# Editing a Minibinder Against an Acylphosphatase

The starting design was a helical minibinder of 87 residues, modelled with its third and fourth helices lying against a largely helical patch on an acylphosphatase from the DPANN group. Every structure and outcome here was computed, and none was measured.

Target sequence: MRRVKVIIYGDVQGKYFRAGIKEKALFLDLNGYVKNNDDGSVTAILEGDDADIEEMIEFCKEGVRGASVDDVEVIEQDFKEEFDDFEIRY

Starting design: QLSDEELKRQFLSKKNDPAARKVAERAKEKFEKEGSKEAKKAARILDRLMTLSPAPASILLEFVLQDPFMREAFRNVIGLFLEAIAQ

In silico complex, binder last:
């Protein structure tokens, strides 16, 4: 079990980007949340299995239809078991 | 045999039918009883698909249909939906 903060830069605040991340997280059995940041980037907090987190990071780099991803920053955090679902936060 | 696009359309249009919801509940119970990691994942994903609105359900179904095990499991469930509703 692992926890990461992922910051996604680019043209990424369209309606479908966060929805795509949420549904991928549900498919991968990842917990946490995704939100738009005031600077135009998107932050996702991910808790779960290492392999599933790596797959999510790769998904973020590819981007969802209608998004253009310029960069993805991954910040390791201590696993806290803080979440029991995955949500879009506003 | 239905295409992936038709499977998605049939699932989304039928999932709120009372007959389909009974089929889904039985399928979830059967997956949970099988107890493998894949079957437990299928039960969890089926449960979420039955409660999601159409747009996020369509997105999650795309991921389901890309996985060979999940695809076959959900193809069977959708077939049972159509049989149950036709009664």
């Amino acid at each position: 079990m692992r926890r990461v903060k992922v910051i996604i830069y680019g043209d990424v605040q369209g309606k479908y980007f966060r929805a795509g991340i949420k549904e991928k997280a549900l498919f991968l059995d990842l917990n946490g949340y995704v939100k738009n940041n005031d600077d135009g980037s998107v932050t996702a907090i991910l808790e779960g299995d290492d392999a599933d987190i790596e797959e999510m990071i790769e998904f973020c780099k590819e981007g969802v239809r209608g998004a253009s991803v310029d960069d993805v920053e991954v910040i390791e955090q201590d696993f806290k078991e803080e979440f029991d679902d995955f949500e879009i936060r506003y | 045999q239905l295409s992936d696009e038709e499977l998605k359309r049939q699932f989304l249009s039928k999932k709120n039918d009372p007959a389909a919801r009974k089929v889904a509940e039985r399928a979830k119970e059967k997956f949970e009883k099988e107890g493998s990691k894949e079957a437990k994942k299928a039960a969890r994903i089926l449960d979420r698909l039955m409660t999601l609105s159409p747009a996020p359900a369509s997105i999650l179904l795309e991921f389901v249909l890309q996985d060979p095990f999940m695809r076959e499991a959900f193809r069977n469930v959708i077939g049972l939906f159509l049989e149950a509703i036709a009664q």

The interface centered on target Phe27, whose aromatic ring was surrounded by binder Lys41, Ile45, Leu60, Phe63, Val64 and Asp67. Binder Phe63 also reached target Glu23, Lys24 and Phe59, while binder Pro56 and Ile59 rested against Glu23 and binder Arg48 against target Leu26. Among the polar contacts, binder Arg44 formed a salt bridge with target Asp29 and a hydrogen bond to the backbone of Leu26, and binder Lys41 bonded to the backbone of Phe27.

Each mutant was built from, and compared with, the best design up to that point, called the reference.

## Asp67Met

Predicted affinity fell with Asp67Met. Binder Asp67 had leaned on target Phe27 from a loop, and with methionine there the complex could not be modelled reliably. The short aspartate may have suited the loop's shape better than a long, flexible side chain.

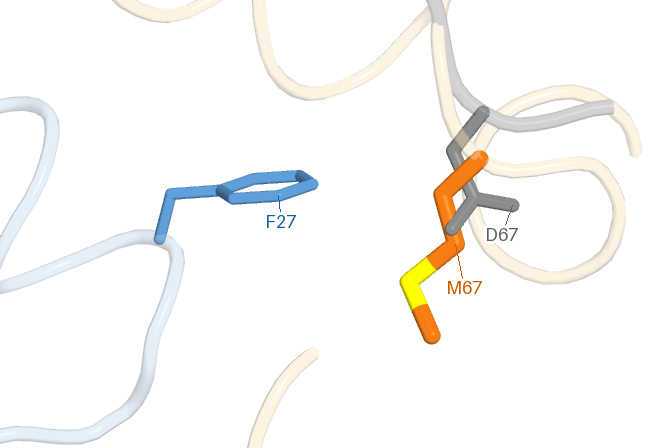
Asp67Met is shown beside target Phe27, with the old side chain gray, the new one orange and the target blue. Only one of the repeated predictions is pictured each time, with dashes for its possible hydrogen bonds; only those that persist from model to model count as bonds in the text.

## Ile45Tyr

Ile45Tyr, in helix 3, was disfavored by the calculation. Isoleucine had fitted against target Phe27, whereas the mutant had no dependable placement. Although aromatic rings often pair well, tyrosine was probably too large for this space.

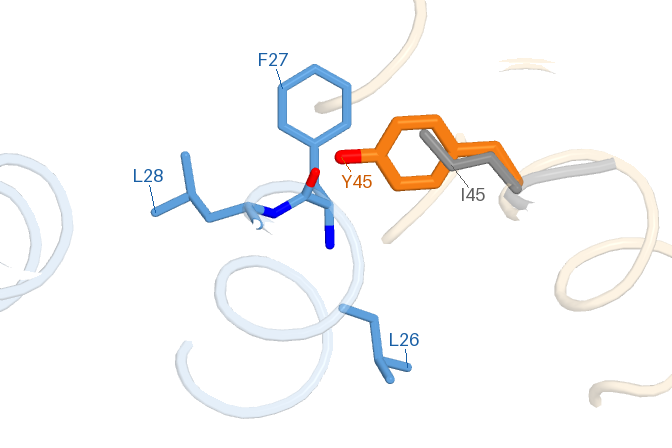
Ile45Tyr is overlaid on the reference pose, near target Leu26, Phe27 and Leu28.

## Arg48Asn

With Arg48Asn, computed binding went up, and the mutant became the reference. Arginine had lain against target Leu26 from helix 3, while asparagine only grazed it. Reduced contact does not explain a gain, but removing a long, charged side chain from beside a hydrophobic residue may have helped.

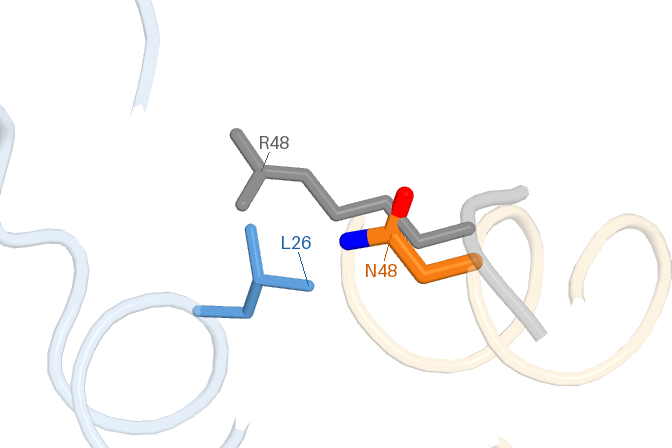
Arg48Asn is shown with target Leu26.

## Met70Gln

Predicted affinity rose with Met70Gln, and the edit was carried forward. In the reference, this helix 5 methionine touched target Phe27, and glutamine did the same. The contacts left the gain unexplained, though a polar side chain of similar length might better suit a partly exposed position.

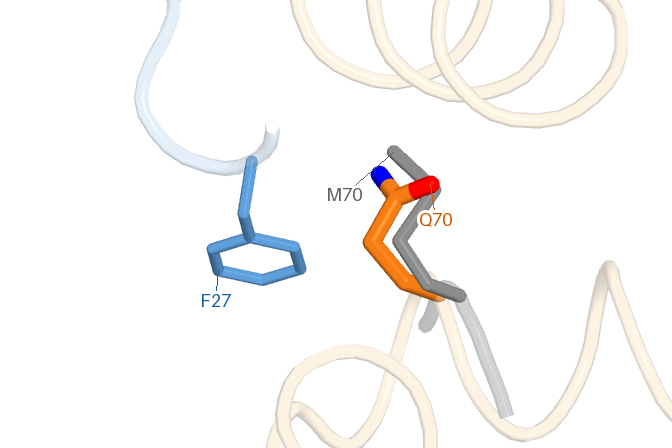
Met70Gln appears next to target Phe27.

## Leu52Glu

The Leu52Glu mutant was expected to be a much weaker binder. Leu52, in a binder loop, had only brushed target Glu23, yet its replacement left the binding mode uncertain. Repulsion between the two glutamates was a plausible cause, since charges interact even without close packing.

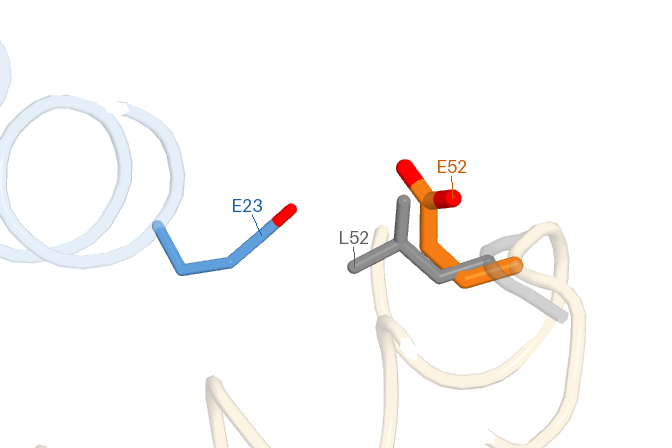
Leu52Glu is superimposed on the reference pose beside target Glu23.

## Lys33Arg + Ile59Ser + Leu60Glu

Computed binding went down sharply with Lys33Arg + Ile59Ser + Leu60Glu, and no trustworthy complex emerged. In helix 4, Ile59 had rested on target Glu23 and Leu60 on target Phe27, while Lys33 in helix 2 had no lasting target contact. Making two hydrophobic interface residues polar was the likely cause, although the edits were not tested separately.

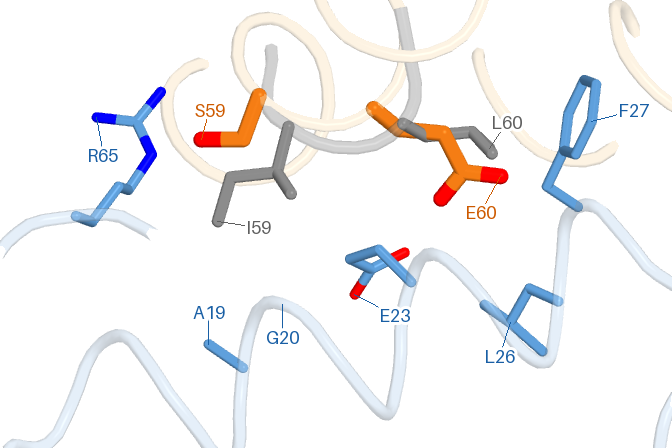
Ile59Ser and Leu60Glu are overlaid on the reference pose with target Ala19, Gly20, Glu23, Leu26, Phe27 and Arg65.

## Arg44Gly

Predicted affinity was far lower with Arg44Gly. In the reference, this helix 3 arginine hydrogen-bonded to the backbone of target Leu26 and Phe27 and formed a salt bridge with Asp29. Glycine kept none of these contacts and may also have loosened the helix.

Elsewhere, binder Lys41 moved from target Phe27 to Asp29, and binder Lys37 gained salt bridges with target Asp49 and Asp52. The new pairings evidently did not make up for the loss.

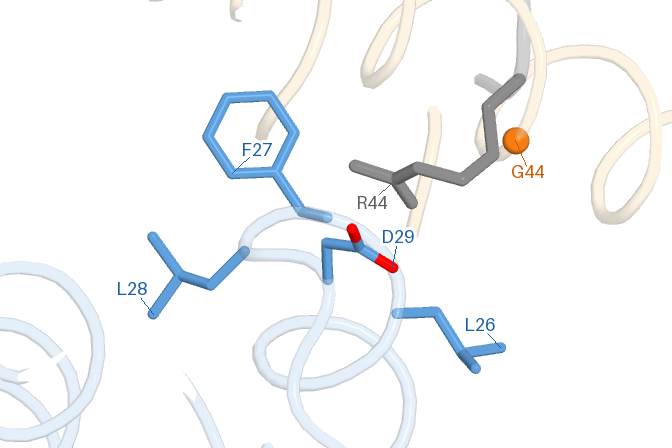
Arg44Gly is shown with target Leu26, Phe27, Leu28 and Asp29.

## Ile45Tyr + Glu62Asn + Phe63Tyr

The calculation strongly disfavored Ile45Tyr + Glu62Asn + Phe63Tyr and could not place the mutant with confidence. In helix 4, Glu62Asn removed the charge that had paired with target Arg65, and Phe63Tyr added a hydroxyl to a ring nestled among target Glu23, Lys24, Phe27 and Phe59. Ile45Tyr had already been disfavored alone, so any of the three could have contributed.

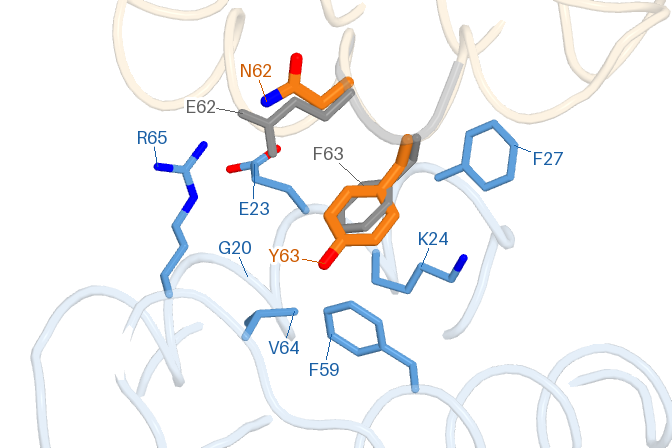
Phe63Tyr and Glu62Asn are laid onto the reference pose among target Gly20, Glu23, Lys24, Phe27, Phe59, Val64 and Arg65.

## Leu60His + Val64Phe + Gln70Lys

For Leu60His + Val64Phe + Gln70Lys, predicted affinity fell steeply. All three original binder residues had touched target Phe27, and the mutant had no well-defined binding mode. A more polar residue, a bulkier one and a new charge arrived together around one ring, probably spoiling its fit, though no single edit could be blamed.

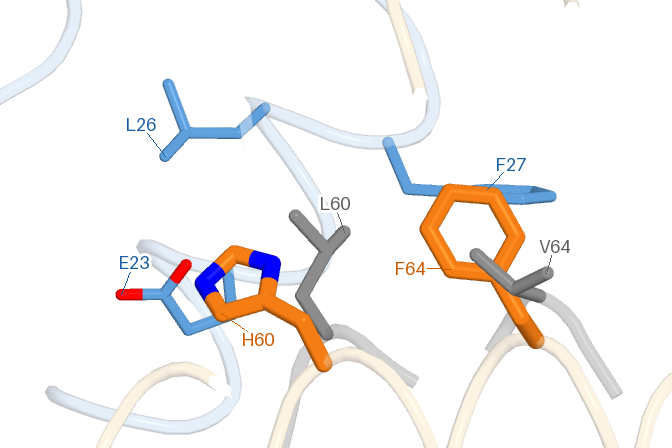
Leu60His and Val64Phe are superimposed on the reference pose with target Glu23, Leu26 and Phe27.

## Asn48Lys + Pro56Ser + Ile78Leu

Asn48Lys + Pro56Ser + Ile78Leu left computed binding about the same and was not adopted. Lysine lost the faint contact of binder Asn48 with target Leu26. In helix 4, serine only skimmed target Lys22 and Glu23, where proline had sat against Glu23, and position 78 in helix 5 had no steady target contact either way. The edits were either mild individually or offset one another.

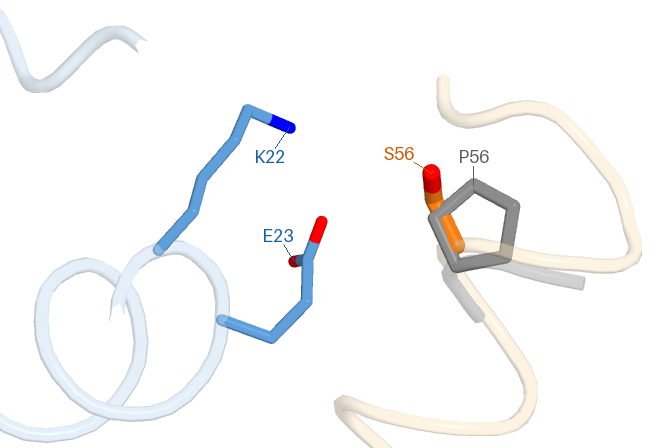
Pro56Ser appears with target Lys22 and Glu23.

## Pro56Val

Pro56Val gave a much lower predicted affinity. Binder Pro56 had contacted target Glu23, but the valine mutant could not be positioned reliably. Serine had been tolerated alongside other edits, so proline itself seemed dispensable, and valine's branched shape may have fitted poorly near the start of helix 4.

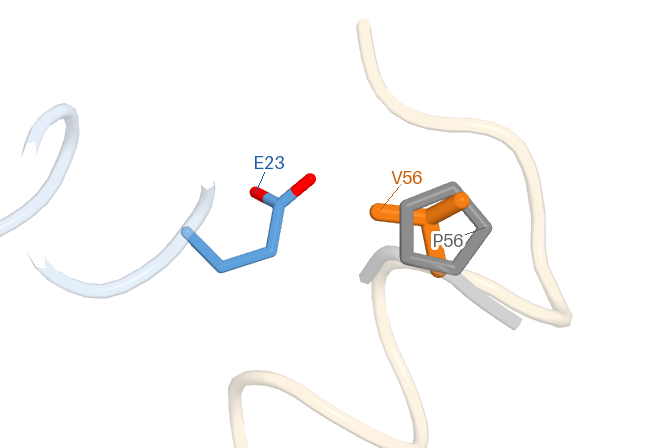
Pro56Val is overlaid on the reference pose next to target Glu23.

## Gln70Leu

Computed binding went down with Gln70Leu. Leucine at this binder position still met target Phe27, so the contacts offered no clear explanation. Glutamine had now been favored over both methionine and leucine, suggesting a preference for a polar tip here.

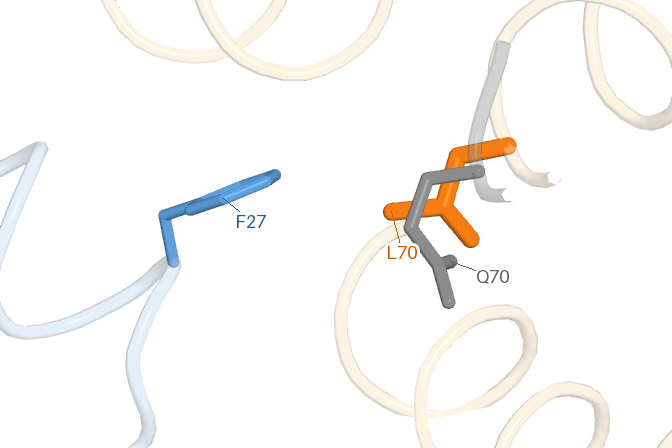
Gln70Leu is shown beside target Phe27.

## Arg26Glu + Ile45Leu + Phe81Met

The mutant Arg26Glu + Ile45Leu + Phe81Met was expected to be a stronger binder and became the reference. Binder positions 26 in helix 2 and 81 in helix 5 had no persistent target contact before or after, while Leu45 retained the contact with target Phe27. Leucine may have matched the ring better, but its share of the gain was not isolated. The salt bridge from binder Glu62 to target Arg65 disappeared, suggesting that it was not essential.

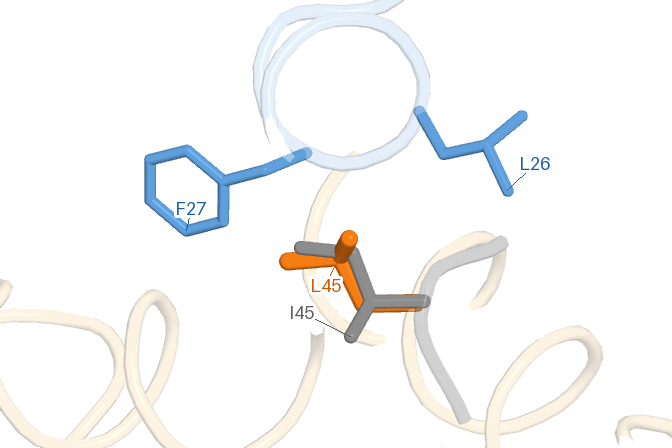
Ile45Leu is shown with target Leu26 and Phe27.

## Arg44Tyr

Arg44Tyr was heavily disfavored by the calculation. Tyrosine made only glancing contact with target Leu26 and Asp29, giving up arginine's backbone hydrogen bonds and salt bridge. Binder Glu62 paired with target Arg65 again without rescuing the mutant. Bulk apparently could not replace arginine's charged, hydrogen-bonding tip.

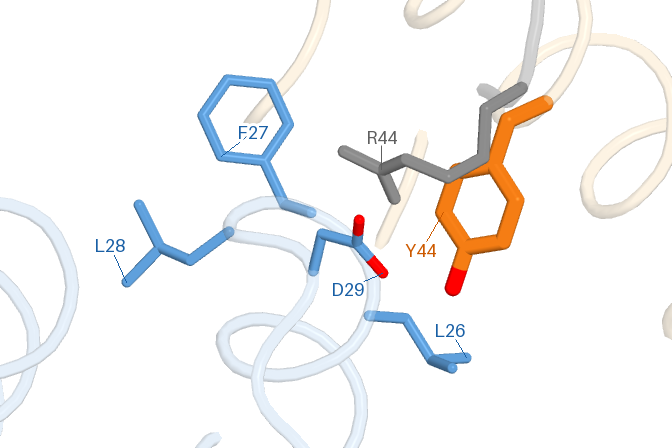
Arg44Tyr appears alongside target Leu26, Phe27, Leu28 and Asp29.

## Asn48Ala

Predicted affinity was higher with Asn48Ala, which joined the reference. Binder Ala48 settled against target Leu26, which asparagine had scarcely reached. A methyl group can meet leucine without burying polar atoms, and alanine favors a helix more than asparagine does, so both effects may have contributed.

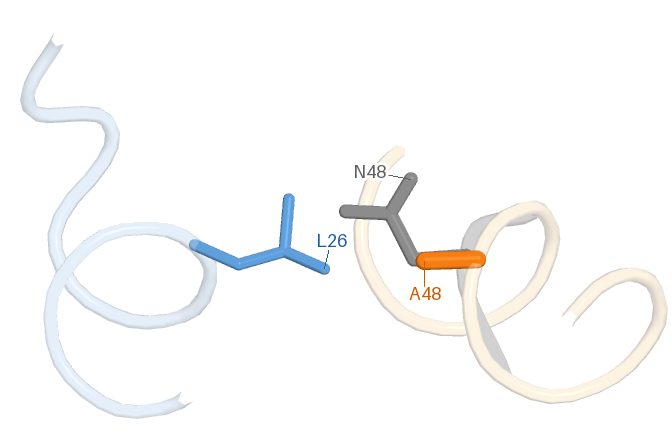
Asn48Ala is shown next to target Leu26.

## Asp67Pro

With Asp67Pro, the design was expected to be a weaker binder. The loop residue no longer held its contact with target Phe27, and binder Arg44 lost its salt bridge to target Asp29. Proline restricts the backbone and may have reshaped the loop enough to disturb another part of the interface.

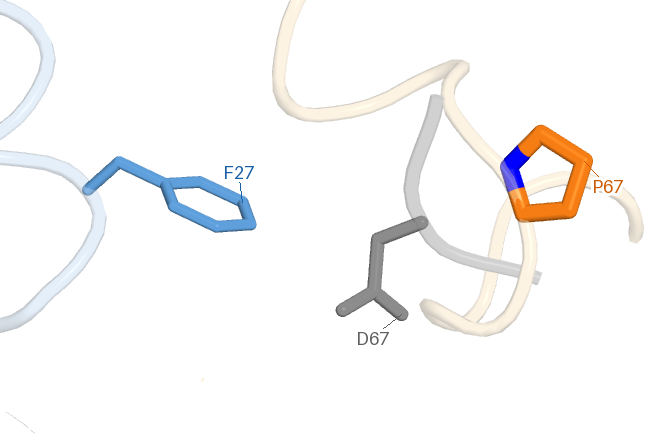
Asp67Pro appears with target Phe27.

## Arg44Phe

Predicted affinity fell a long way with Arg44Phe, and no convincing complex was found. Phenylalanine could supply neither the hydrogen bonds to the backbone of target Leu26 and Phe27 nor the charge that paired with Asp29. As with glycine and tyrosine, losing that polar network was the likely reason.

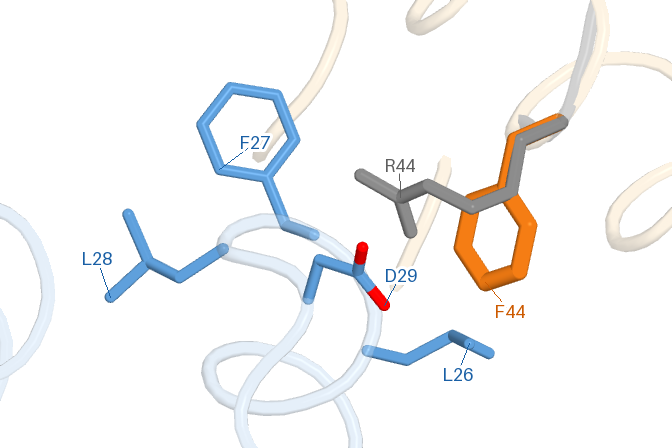
Arg44Phe is laid onto the reference pose with target Leu26, Phe27, Leu28 and Asp29.

## Leu60Arg

Leu60Arg sent computed binding far down. Like leucine, arginine lay against target Leu26 and Phe27, and it even added a salt bridge with Glu23. However, target Leu26 lost both its backbone hydrogen bond from binder Arg44 and its contact with binder Ala48. Fitting a long, charged side chain into this hydrophobic cluster probably cost more than the salt bridge returned.

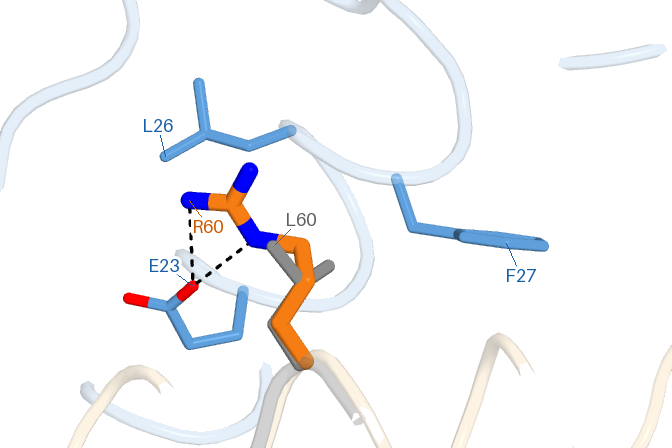
Leu60Arg is shown with target Glu23, Leu26 and Phe27.

## The final design

The best design carried Arg26Glu + Ile45Leu + Arg48Ala + Met70Gln + Phe81Met relative to the start. Its predicted affinity was far higher, and its interface was modelled with confidence.

Final design: QLSDEELKRQFLSKKNDPAARKVAEEAKEKFEKEGSKEAKKAARLLDALMTLSPAPASILLEFVLQDPFQREAFRNVIGLMLEAIAQ

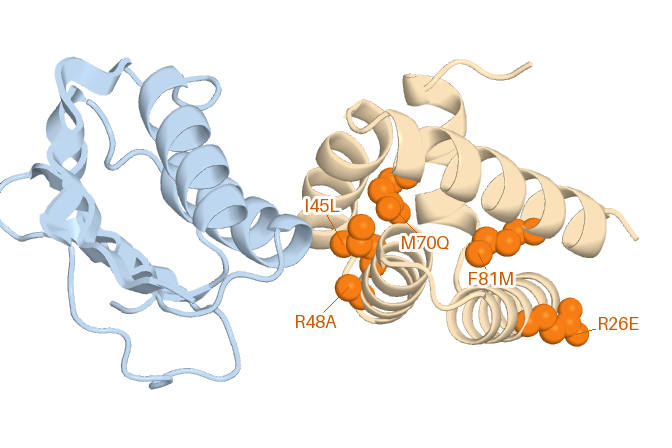
The final complex is shown with the target pale blue, the binder pale orange and the side chains that differ from the start as orange spheres.

## What this target wants from a binder

The predictions favored a close, mostly hydrophobic fit around target Phe27 and Leu26. Binder Leu45, Leu60, Phe63 and Val64 provided it, flanked by Lys41 and Asp67, while Pro56 and Ile59 covered target Glu23 and Ile59 also reached target Ala19. Medium-sized aliphatic side chains appeared to suit binder positions 45 and 60, and small alanine did best at 48. The case for keeping binder Ile59, Phe63 and Val64 rested on their contacts and on combined edits only.

Polar residues had their places too. The calculation strongly preferred arginine at binder position 44, where it engaged both the target backbone and Asp29. It also preferred aspartate to methionine or proline at 67, and glutamine to methionine or leucine at 70.

The predictions argued against tyrosine at binder position 45, valine at 56, a charge at 60, and an acidic residue at 52 near target Glu23. Overall, they favored preserving the packing around target Phe27 and the bonds made by binder Arg44 over gaining salt bridges elsewhere.